Client: How can a nanobody grip a helical surface where greasy side chains and exposed backbone lie among charges of both signs? My target is a bacterial macrophage migration inhibitory factor (MIF).

Target sequence: MPIANCFIKDKHVSQQELQELTERWAEQVNVDIKDICLTFIPNCMQGGQQYDVLVNLYLPSLWDQDNIKQIQKSLLNILKGFFGTEASEIFIMTSIIRSGHVVEDGEIVEW

Starting nanobody: EVQLVESGGGVVQPGGSLRLSCVASRILVSENVMAWYRQTPGNQRDWLATIFPEDGTNYADSVKGRFTVSRDNAKNTVYLQMNSLRPEDTALYYCRDLDDDYWGQGTLVTVSS

Modelled complex:
Amino acid sequence: MPIANCFIKDKHVSQQELQELTERWAEQVNVDIKDICLTFIPNCMQGGQQYDVLVNLYLPSLWDQDNIKQIQKSLLNILKGFFGTEASEIFIMTSIIRSGHVVEDGEIVEW
Amino acid sequence: EVQLVESGGGVVQPGGSLRLSCVASRILVSENVMAWYRQTPGNQRDWLATIFPEDGTNYADSVKGRFTVSRDNAKNTVYLQMNSLRPEDTALYYCRDLDDDYWGQGTLVTVSS
């Protein structure tokens, strides 16, 4: 973890572009590529407030507030540069995941 | 403060080519996400291309295959190579530092017969 689910309104992204973007984010936040996941969910319909990209970001509770802010800002700038969109068109919501609320490699992960 | 100075604009015939330059000061183009935009009168600035610190690039559909963004880190300069130019490419072209949100003053490109 980090895990980010990005809901994309009407822009197309190839698997290769997604992989390269994820590698950029991992490098900027000093996370091994095998410990980070960026998922693009395309063709989303939106009612009400419109965003080019909506993001549900999940981080473990062991990270401090400064690291959380850095990760959010890094993701924002990478998405802004990749889609050619303004910061106001990107919404990132972060959820903090408690120890024992992750299953990875068939194991309950505690920290 | 960050300064971005575009140059290389001019008048060119349809089908022609131009290379724009953006010289940066007080930032390193090797460490920042840099982008090109263009603006026609009465319209918002349209994103064209982005170059990332690790040389990854992305392009707007309207210019993909015709425009190439690149940089020379030794000269602290970002380039936009524009090929197969069309009358609708006539615009004021801007360089932008996306990390710090600074803009250049622009360079005019006119494509006309």
């Amino acid at each position: 973890m980090p895990i980010a689910n990005c809901f994309i309104k009407d822009k197309h992204v190839s698997q290769q572009e997604l992989q390269e973007l994820t590698e950029r984010w991992a490098e900027q936040v000093n996370v091994d590529i095998k410990d980070i996941c960026l998922t693009f969910i395309p063709n989303c319909m939106q009612g009400g407030q419109q965003y080019d990209v909506l993001v549900n970001l999940y981080l473990p509770s062991l990270w401090d507030q400064d690291n959380i802010k850095q990760i959010q800002k890094s993701l924002l700038n990478i998405l802004k540069g990749f889609f050619g969109t303004e910061a106001s068109e990107i919404f990132i919501m972060t959820s903090i995941i408690r120890s024992g609320h992750v299953v990875e490699d068939g194991e309950i992960v505690e920290w | 403060e960050v300064q971005l100075v575009e140059s290389g604009g001019g008048v060119v015939q349809p089908g022609g080519s131009l290379r724009l330059s953006c010289v940066a000061s007080r930032i390193l183009v090797s460490e920042n996400v840099m982008a090109w935009y263009r603006q026609t009168p009465g319209n918002q600035r349209d994103w064209l291309a982005t170059i990332f610190p690790e040389d990854g690039t992305n392009y707007a559909d309207s210019v993909k295959g015709r425009f190439t963004v690149s940089r020379d880190n030794a000269k602290n300069t970002v380039y936009l190579q524009m090929n197969s130019l069309r009358p609708e490419d006539t615009a004021l072209y801007y360089c932008r530092d996306l990390d710090d949100d600074y803009w250049g003053q622009g360079t005019l490109v006119t494509v006309s017969s």

Consultant: It must cover the nonpolar parts while leaving polar groups with partners or water. Every structure here, and every gain, loss or lack of change, is a computational estimate rather than a measurement. Numbering runs sequentially along each chain, not by an antibody scheme.

Initially, the nanobody's CDR2 loop places Phe52 against MIF's Arg24, Gly81 and Phe82. Its Thr50 and Asn58 hydrogen-bond to MIF's backbone, and Glu54 pairs with Arg24. Framework Trp47 covers MIF's Phe83 and Gly84, while CDR3's Arg96 pairs with MIF's Glu86, close to the like-charged Lys80. Each trial is compared with the baseline, the best design so far.

Client: What does the nanobody swap L98Y do?

Consultant: It is predicted to be deleterious. In CDR3, Leu98 rests against MIF's Lys80 and hydrogen-bonds to it through the backbone. Tyrosine gives no reliable pose, perhaps because its rigid ring fits poorly there.

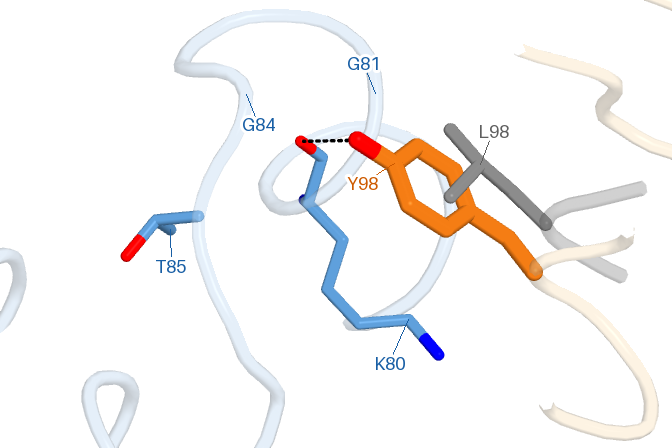
L98Y near MIF's Lys80 and Gly81, with the old side chain gray, the new one orange and target residues blue. These views use one predicted model apiece and draw its polar contacts as dashes; the description keeps to bonds found in a majority of the models.

Client: And T57E?

Consultant: The swap is predicted to be neutral and is not kept. Thr57 in CDR2 only grazes MIF's Arg24, and glutamate finds no lasting partner despite its complementary charge.

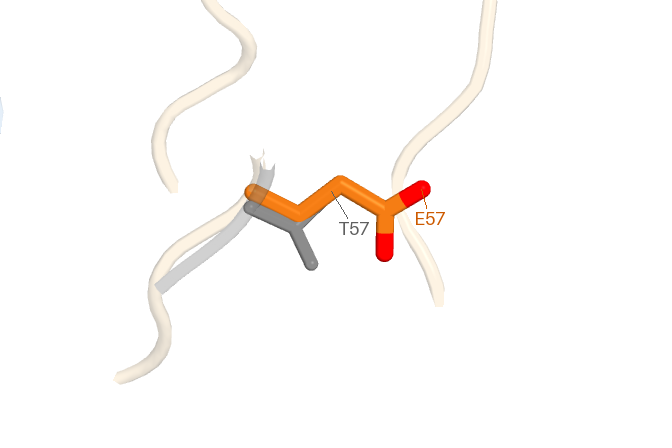
T57E, with no target residue close enough to draw.

Client: How about F52L?

Consultant: That is predicted to be deleterious. Phe52 lies across MIF's Arg24, Gly81 and Phe82, whereas the leucine variant cannot be placed confidently. Leucine is nonpolar too, but may lack the broad, flat face this patch suits.

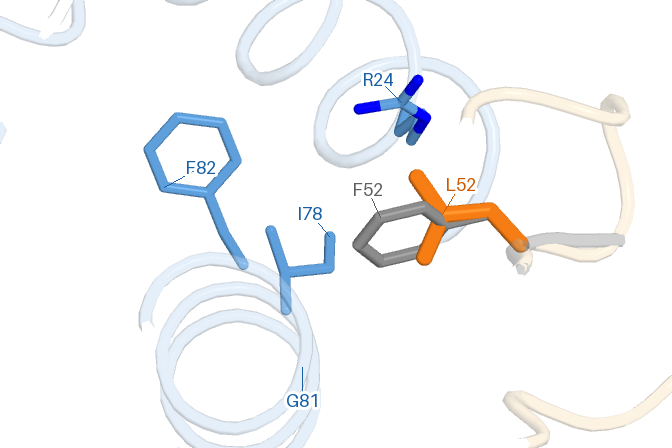
F52L overlaid on the baseline pose, near MIF's Arg24, Ile78, Gly81 and Phe82.

Client: What happens with G56F+D99N?

Consultant: The pair is predicted to be strongly beneficial and becomes the baseline. Gly56 in CDR2 hardly reaches MIF's Arg24, but Phe56 lies against Glu20, Leu21 and Phe82. The nanobody's Phe52 also gains contact with Leu21. In CDR3, Asp99 brushes MIF's Asn77, and Asn99 brushes Lys73 and Asn77. Burying more nonpolar surface is a plausible explanation, though neither swap is tested alone.

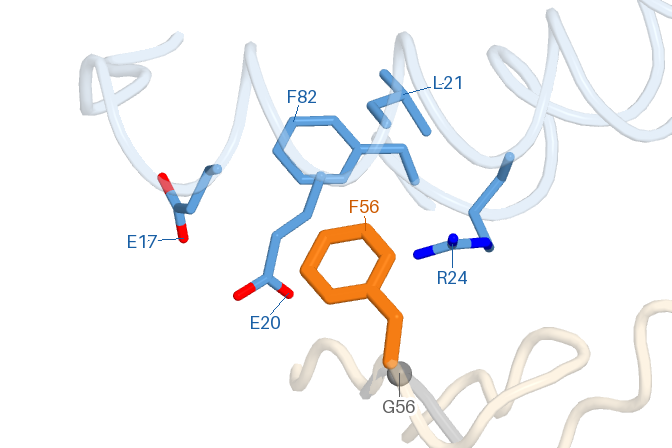
G56F near MIF's Glu20, Leu21, Arg24 and Phe82.

Client: What about F56R?

Consultant: It is predicted to be strongly deleterious. The ring's contacts with MIF's Glu20, Leu21 and Phe82 give way to an uncertain pose. Charged arginine is probably a poor cover for the leucine and phenylalanine.

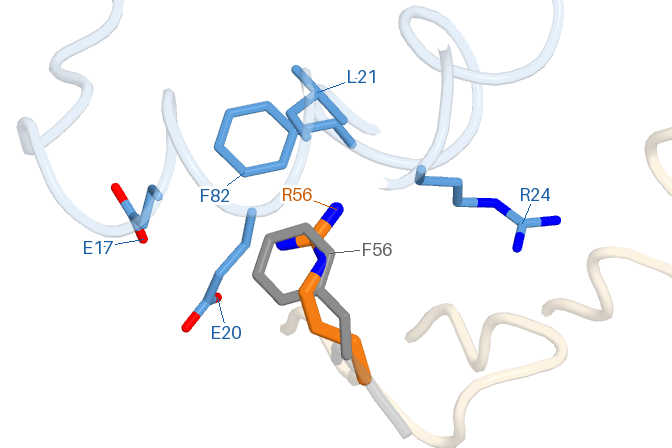
F56R near MIF's Glu20, Leu21 and Phe82.

Client: And P53L+F56W?

Consultant: Together they are predicted to be deleterious. Trp56 keeps the phenylalanine's partners on MIF, adds Arg24 and hydrogen-bonds to Glu20. Also in CDR2, Pro53 skims MIF's Arg24, and Leu53 skims Arg24 and Gln28. These contacts don't explain the decline, and either swap could be responsible.

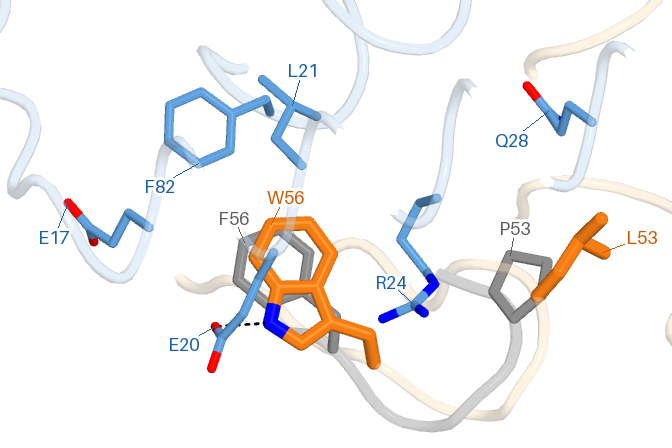
P53L+F56W near MIF's Glu20, Leu21, Arg24, Gln28 and Phe82.

Client: How does T50L+L98I fare?

Consultant: This trial is predicted to be strongly deleterious, with no dependable pose. Leucine lacks the hydroxyl that Thr50 can offer the backbone of MIF's Gly81. Isoleucine branches closer to the backbone than Leu98 and may sit differently against MIF's Lys80. Their effects can't be separated.

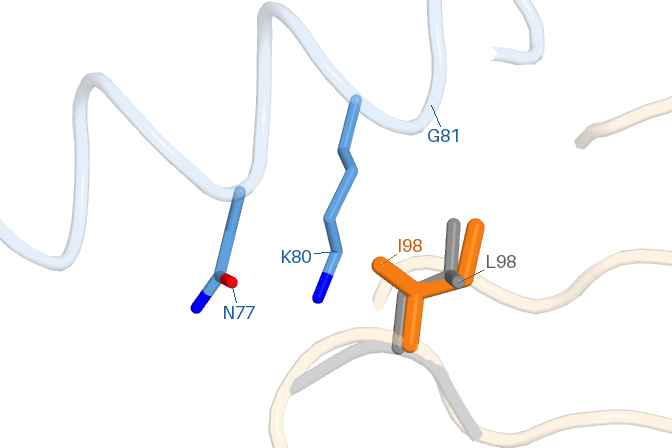
L98I overlaid on the baseline pose, near MIF's Asn77, Lys80 and Gly81.

Client: What of F52N+R96Y?

Consultant: Those swaps are predicted to be strongly deleterious, leaving the binding arrangement unresolved. Small, polar asparagine replaces a ring that now spans MIF's Leu21, Arg24, Ile78, Gly81 and Phe82. Tyrosine removes Arg96's possible repulsion with MIF's Lys80, but also its salt bridge to Glu86. Either swap could be costly.

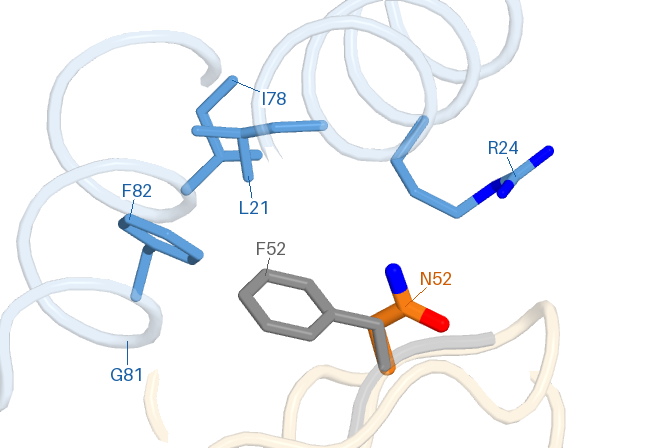
F52N overlaid on the baseline pose, near MIF's Leu21, Arg24, Ile78, Gly81 and Phe82.

Client: And E54D+N99L?

Consultant: The combination is predicted to be strongly deleterious. Glu54 bridges to MIF's Arg24 near the like-charged Glu27, while Asn99 lightly touches Lys73 and Asn77. Shortening the acid and making the other residue greasy yields no trustworthy pose, and this trial alone can't apportion blame.

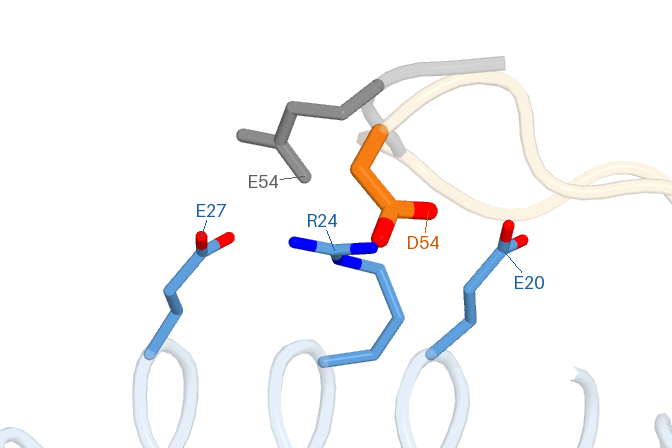
E54D overlaid on the baseline pose, near MIF's Glu20, Arg24 and Glu27.

Client: What does E54D do by itself?

Consultant: Alone, it is predicted to be strongly deleterious. Asp54 keeps the salt bridge, lies against MIF's Arg24 and stays near Glu27. However, the nanobody's Phe52 loses Leu21 and Phe82, and its Phe56 loses Leu21. The shorter acid may shift the loop to reach its partner, pulling the rings off their patch.

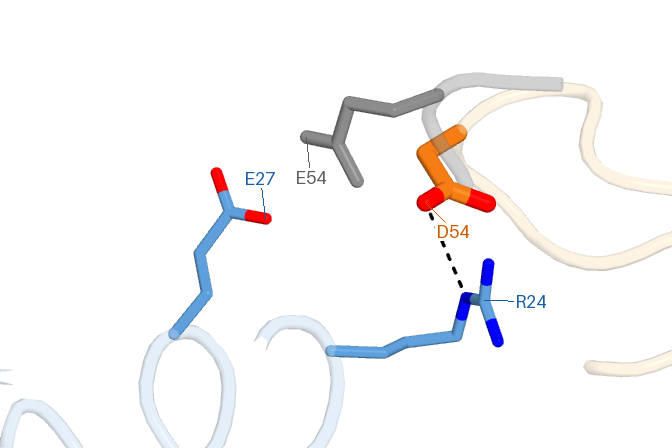
E54D near MIF's Arg24 and Glu27.

Client: How does L98Y fare on this baseline?

Consultant: Here it is predicted to be strongly deleterious. Leu98 still leans on MIF's Lys80, and tyrosine again leaves the pose in doubt, consistent with a poor fit for the larger ring.

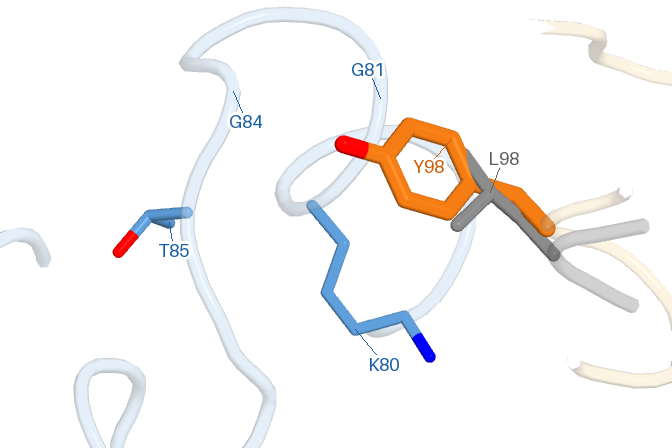
L98Y near MIF's Lys80, Gly81, Gly84 and Thr85.

Client: What about F52I+F56L?

Consultant: That pair is predicted to be strongly deleterious. Both original rings touch MIF's Leu21 and Phe82, and their smaller aliphatic replacements give no convincing complex. Greasiness alone seems insufficient for at least one of these positions.

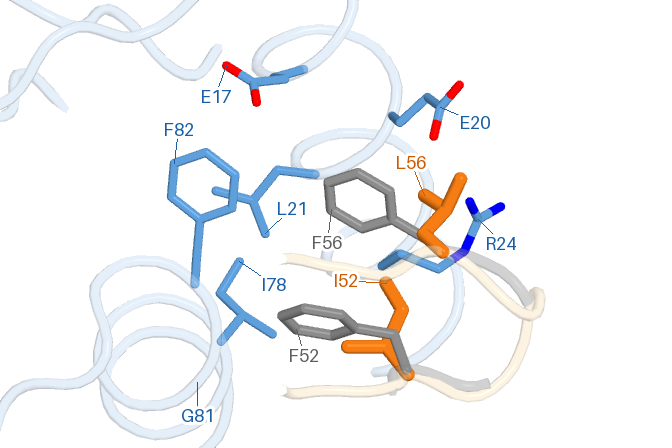
F52I+F56L overlaid on the baseline pose, near MIF's Leu21, Arg24, Ile78 and Phe82.

Client: And N58R?

Consultant: It is predicted to be beneficial and joins the baseline. Like Asn58, Arg58 rests against MIF's Phe82 and hydrogen-bonds to its backbone. It also reaches Glu17 to form a salt bridge, so the gain probably comes from adding a charge pair while preserving the old contacts.

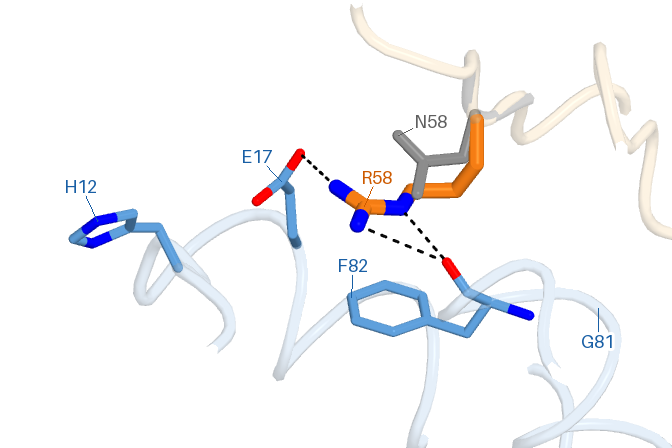
N58R near MIF's Glu17, Gly81 and Phe82.

Client: What happens with E31K+L98D?

Consultant: The two are predicted to be strongly deleterious, and no firm pose emerges. In this baseline, CDR1's Glu31 only brushes MIF's Gln28, while Leu98 lightly touches Asn77, Lys80 and Gly81. Aspartate might seem a natural partner for Lys80, but these faint contacts don't reveal which swap does the damage.

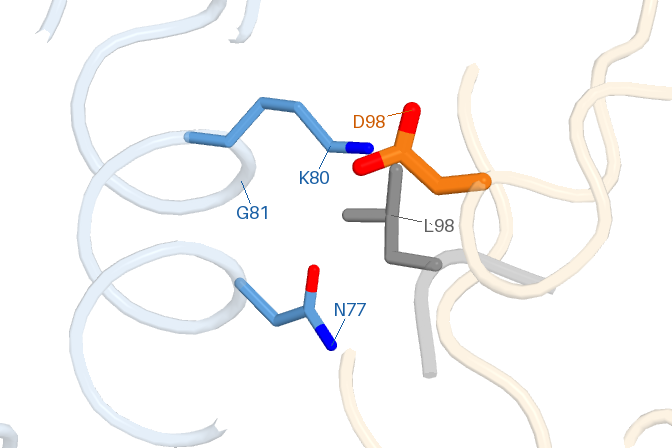
L98D near MIF's Asn77, Lys80 and Gly81.

Client: How about T50H+P53D?

Consultant: This pairing is predicted to be strongly deleterious. Thr50 hydrogen-bonds to the backbone of MIF's Gly81, and Pro53's backbone now bonds to Arg24. The variant has no reliable placement. Histidine may crowd the glycine, or losing proline may loosen CDR2.

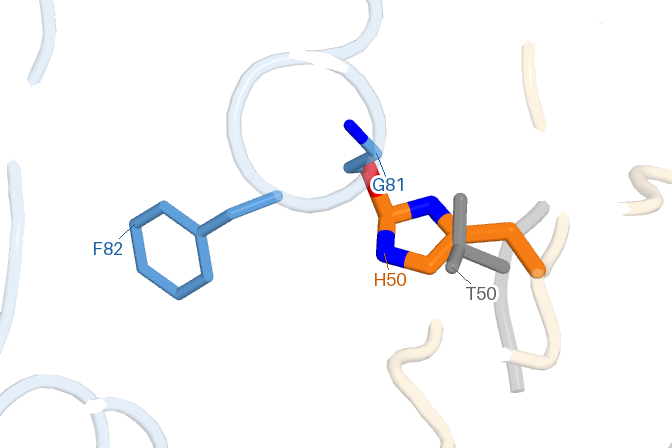
T50H near MIF's Gly81 and Phe82.

Client: What does F56R do with Arg58 present?

Consultant: It is predicted to be strongly deleterious. Phe56 touches MIF's Glu17, Glu20, Leu21 and Phe82, but Arg56 keeps only Glu20, forming a salt bridge. The nanobody's Phe52 loses Leu21 and Ile78, and Pro53 loses its bond to Arg24. Glu54 gains a bridge to Arg24 and Leu98 a backbone bond to Lys80, yet these apparently can't repay the lost packing.

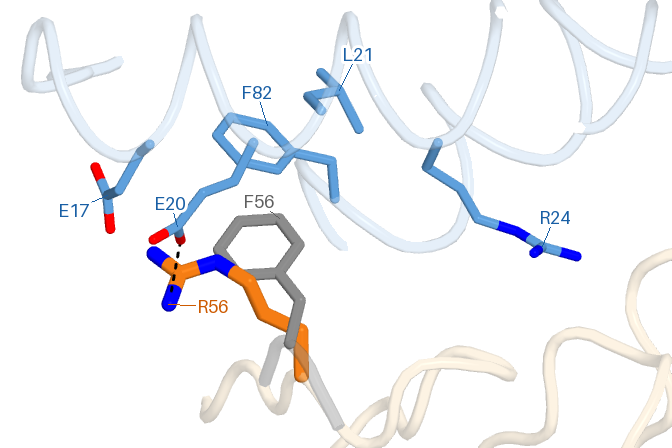
F56R near MIF's Glu17, Glu20, Leu21 and Phe82.

Client: And V33I?

Consultant: This swap is predicted to be beneficial and is carried forward. Val33 in CDR1 scarcely meets MIF's Gln28, whereas Ile33 settles against Asn77 and Ile78. The nanobody's Trp47 also regains contact with MIF's Phe83. One extra carbon probably fills a gap beside the nonpolar patch.

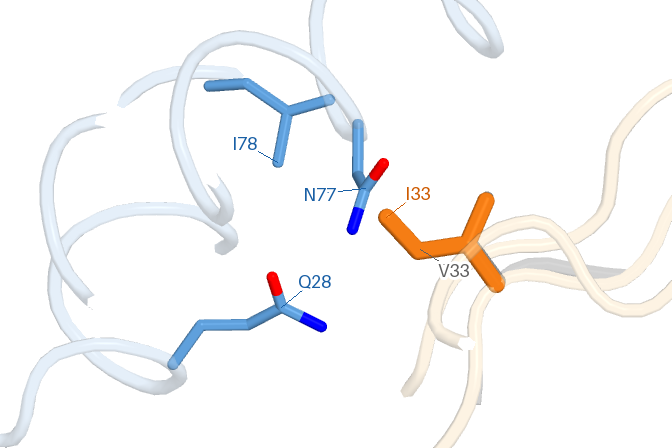
V33I near MIF's Gln28, Asn77 and Ile78.

Client: How does F56R fare with Ile33 in place?

Consultant: Again it is predicted to be strongly deleterious. Arg56 bridges to MIF's Glu20 and Glu23 but gives up the ring's contacts with Leu21, Arg24 and Phe82. The nanobody's Phe52 loses Leu21 and Arg24, although Pro53 gains packing against Arg24 and Leu98 a backbone bond to Lys80. Nonpolar coverage appears to matter more here than charge pairing.

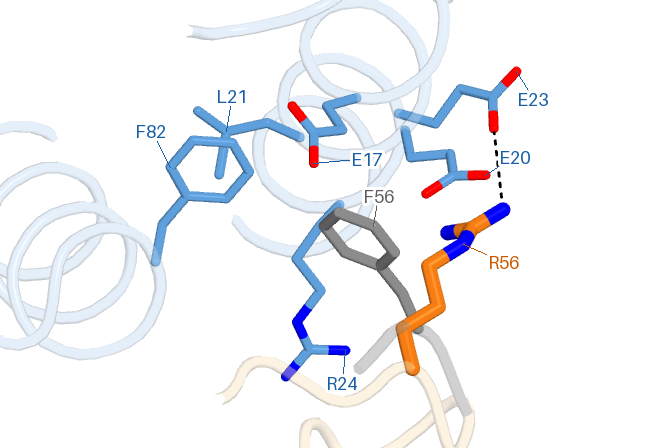
F56R near MIF's Glu20, Leu21, Glu23, Arg24 and Phe82.

Client: Which design comes out best?

Consultant: The one carrying V33I+G56F+N58R+D99N, which is predicted to be a large improvement on the start and has a confidently modelled interface. Its Asn99 now hydrogen-bonds through the backbone to MIF's Asn77.

Final nanobody: EVQLVESGGGVVQPGGSLRLSCVASRILVSENIMAWYRQTPGNQRDWLATIFPEDFTRYADSVKGRFTVSRDNAKNTVYLQMNSLRPEDTALYYCRDLNDDYWGQGTLVTVSS

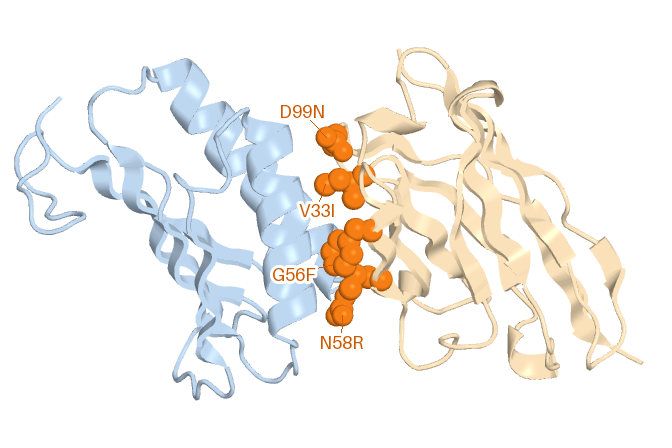
The final complex, with MIF pale blue, the nanobody pale orange and side chains that differ from the start as orange spheres.

Client: So what does this target want from a binder?

Consultant: The predictions favor phenylalanines at nanobody positions 52 and 56, covering MIF's Leu21 and Phe82, with Ile33 extending the packing to Asn77 and Ile78. Around that core, they favor Arg58 reaching MIF's Glu17, the longer acid Glu54 beside Arg24, and leucine at 98 against Lys80. Thr50, Pro53 and Arg96 supply polar contacts, though they are only changed alongside other swaps, and Trp47 is never varied.

They disfavor a smaller side chain at 52, arginine at 56, aspartate at 54 and tyrosine at 98. A salt bridge appears useful when it adds to the nonpolar packing, and a poor trade when it displaces it.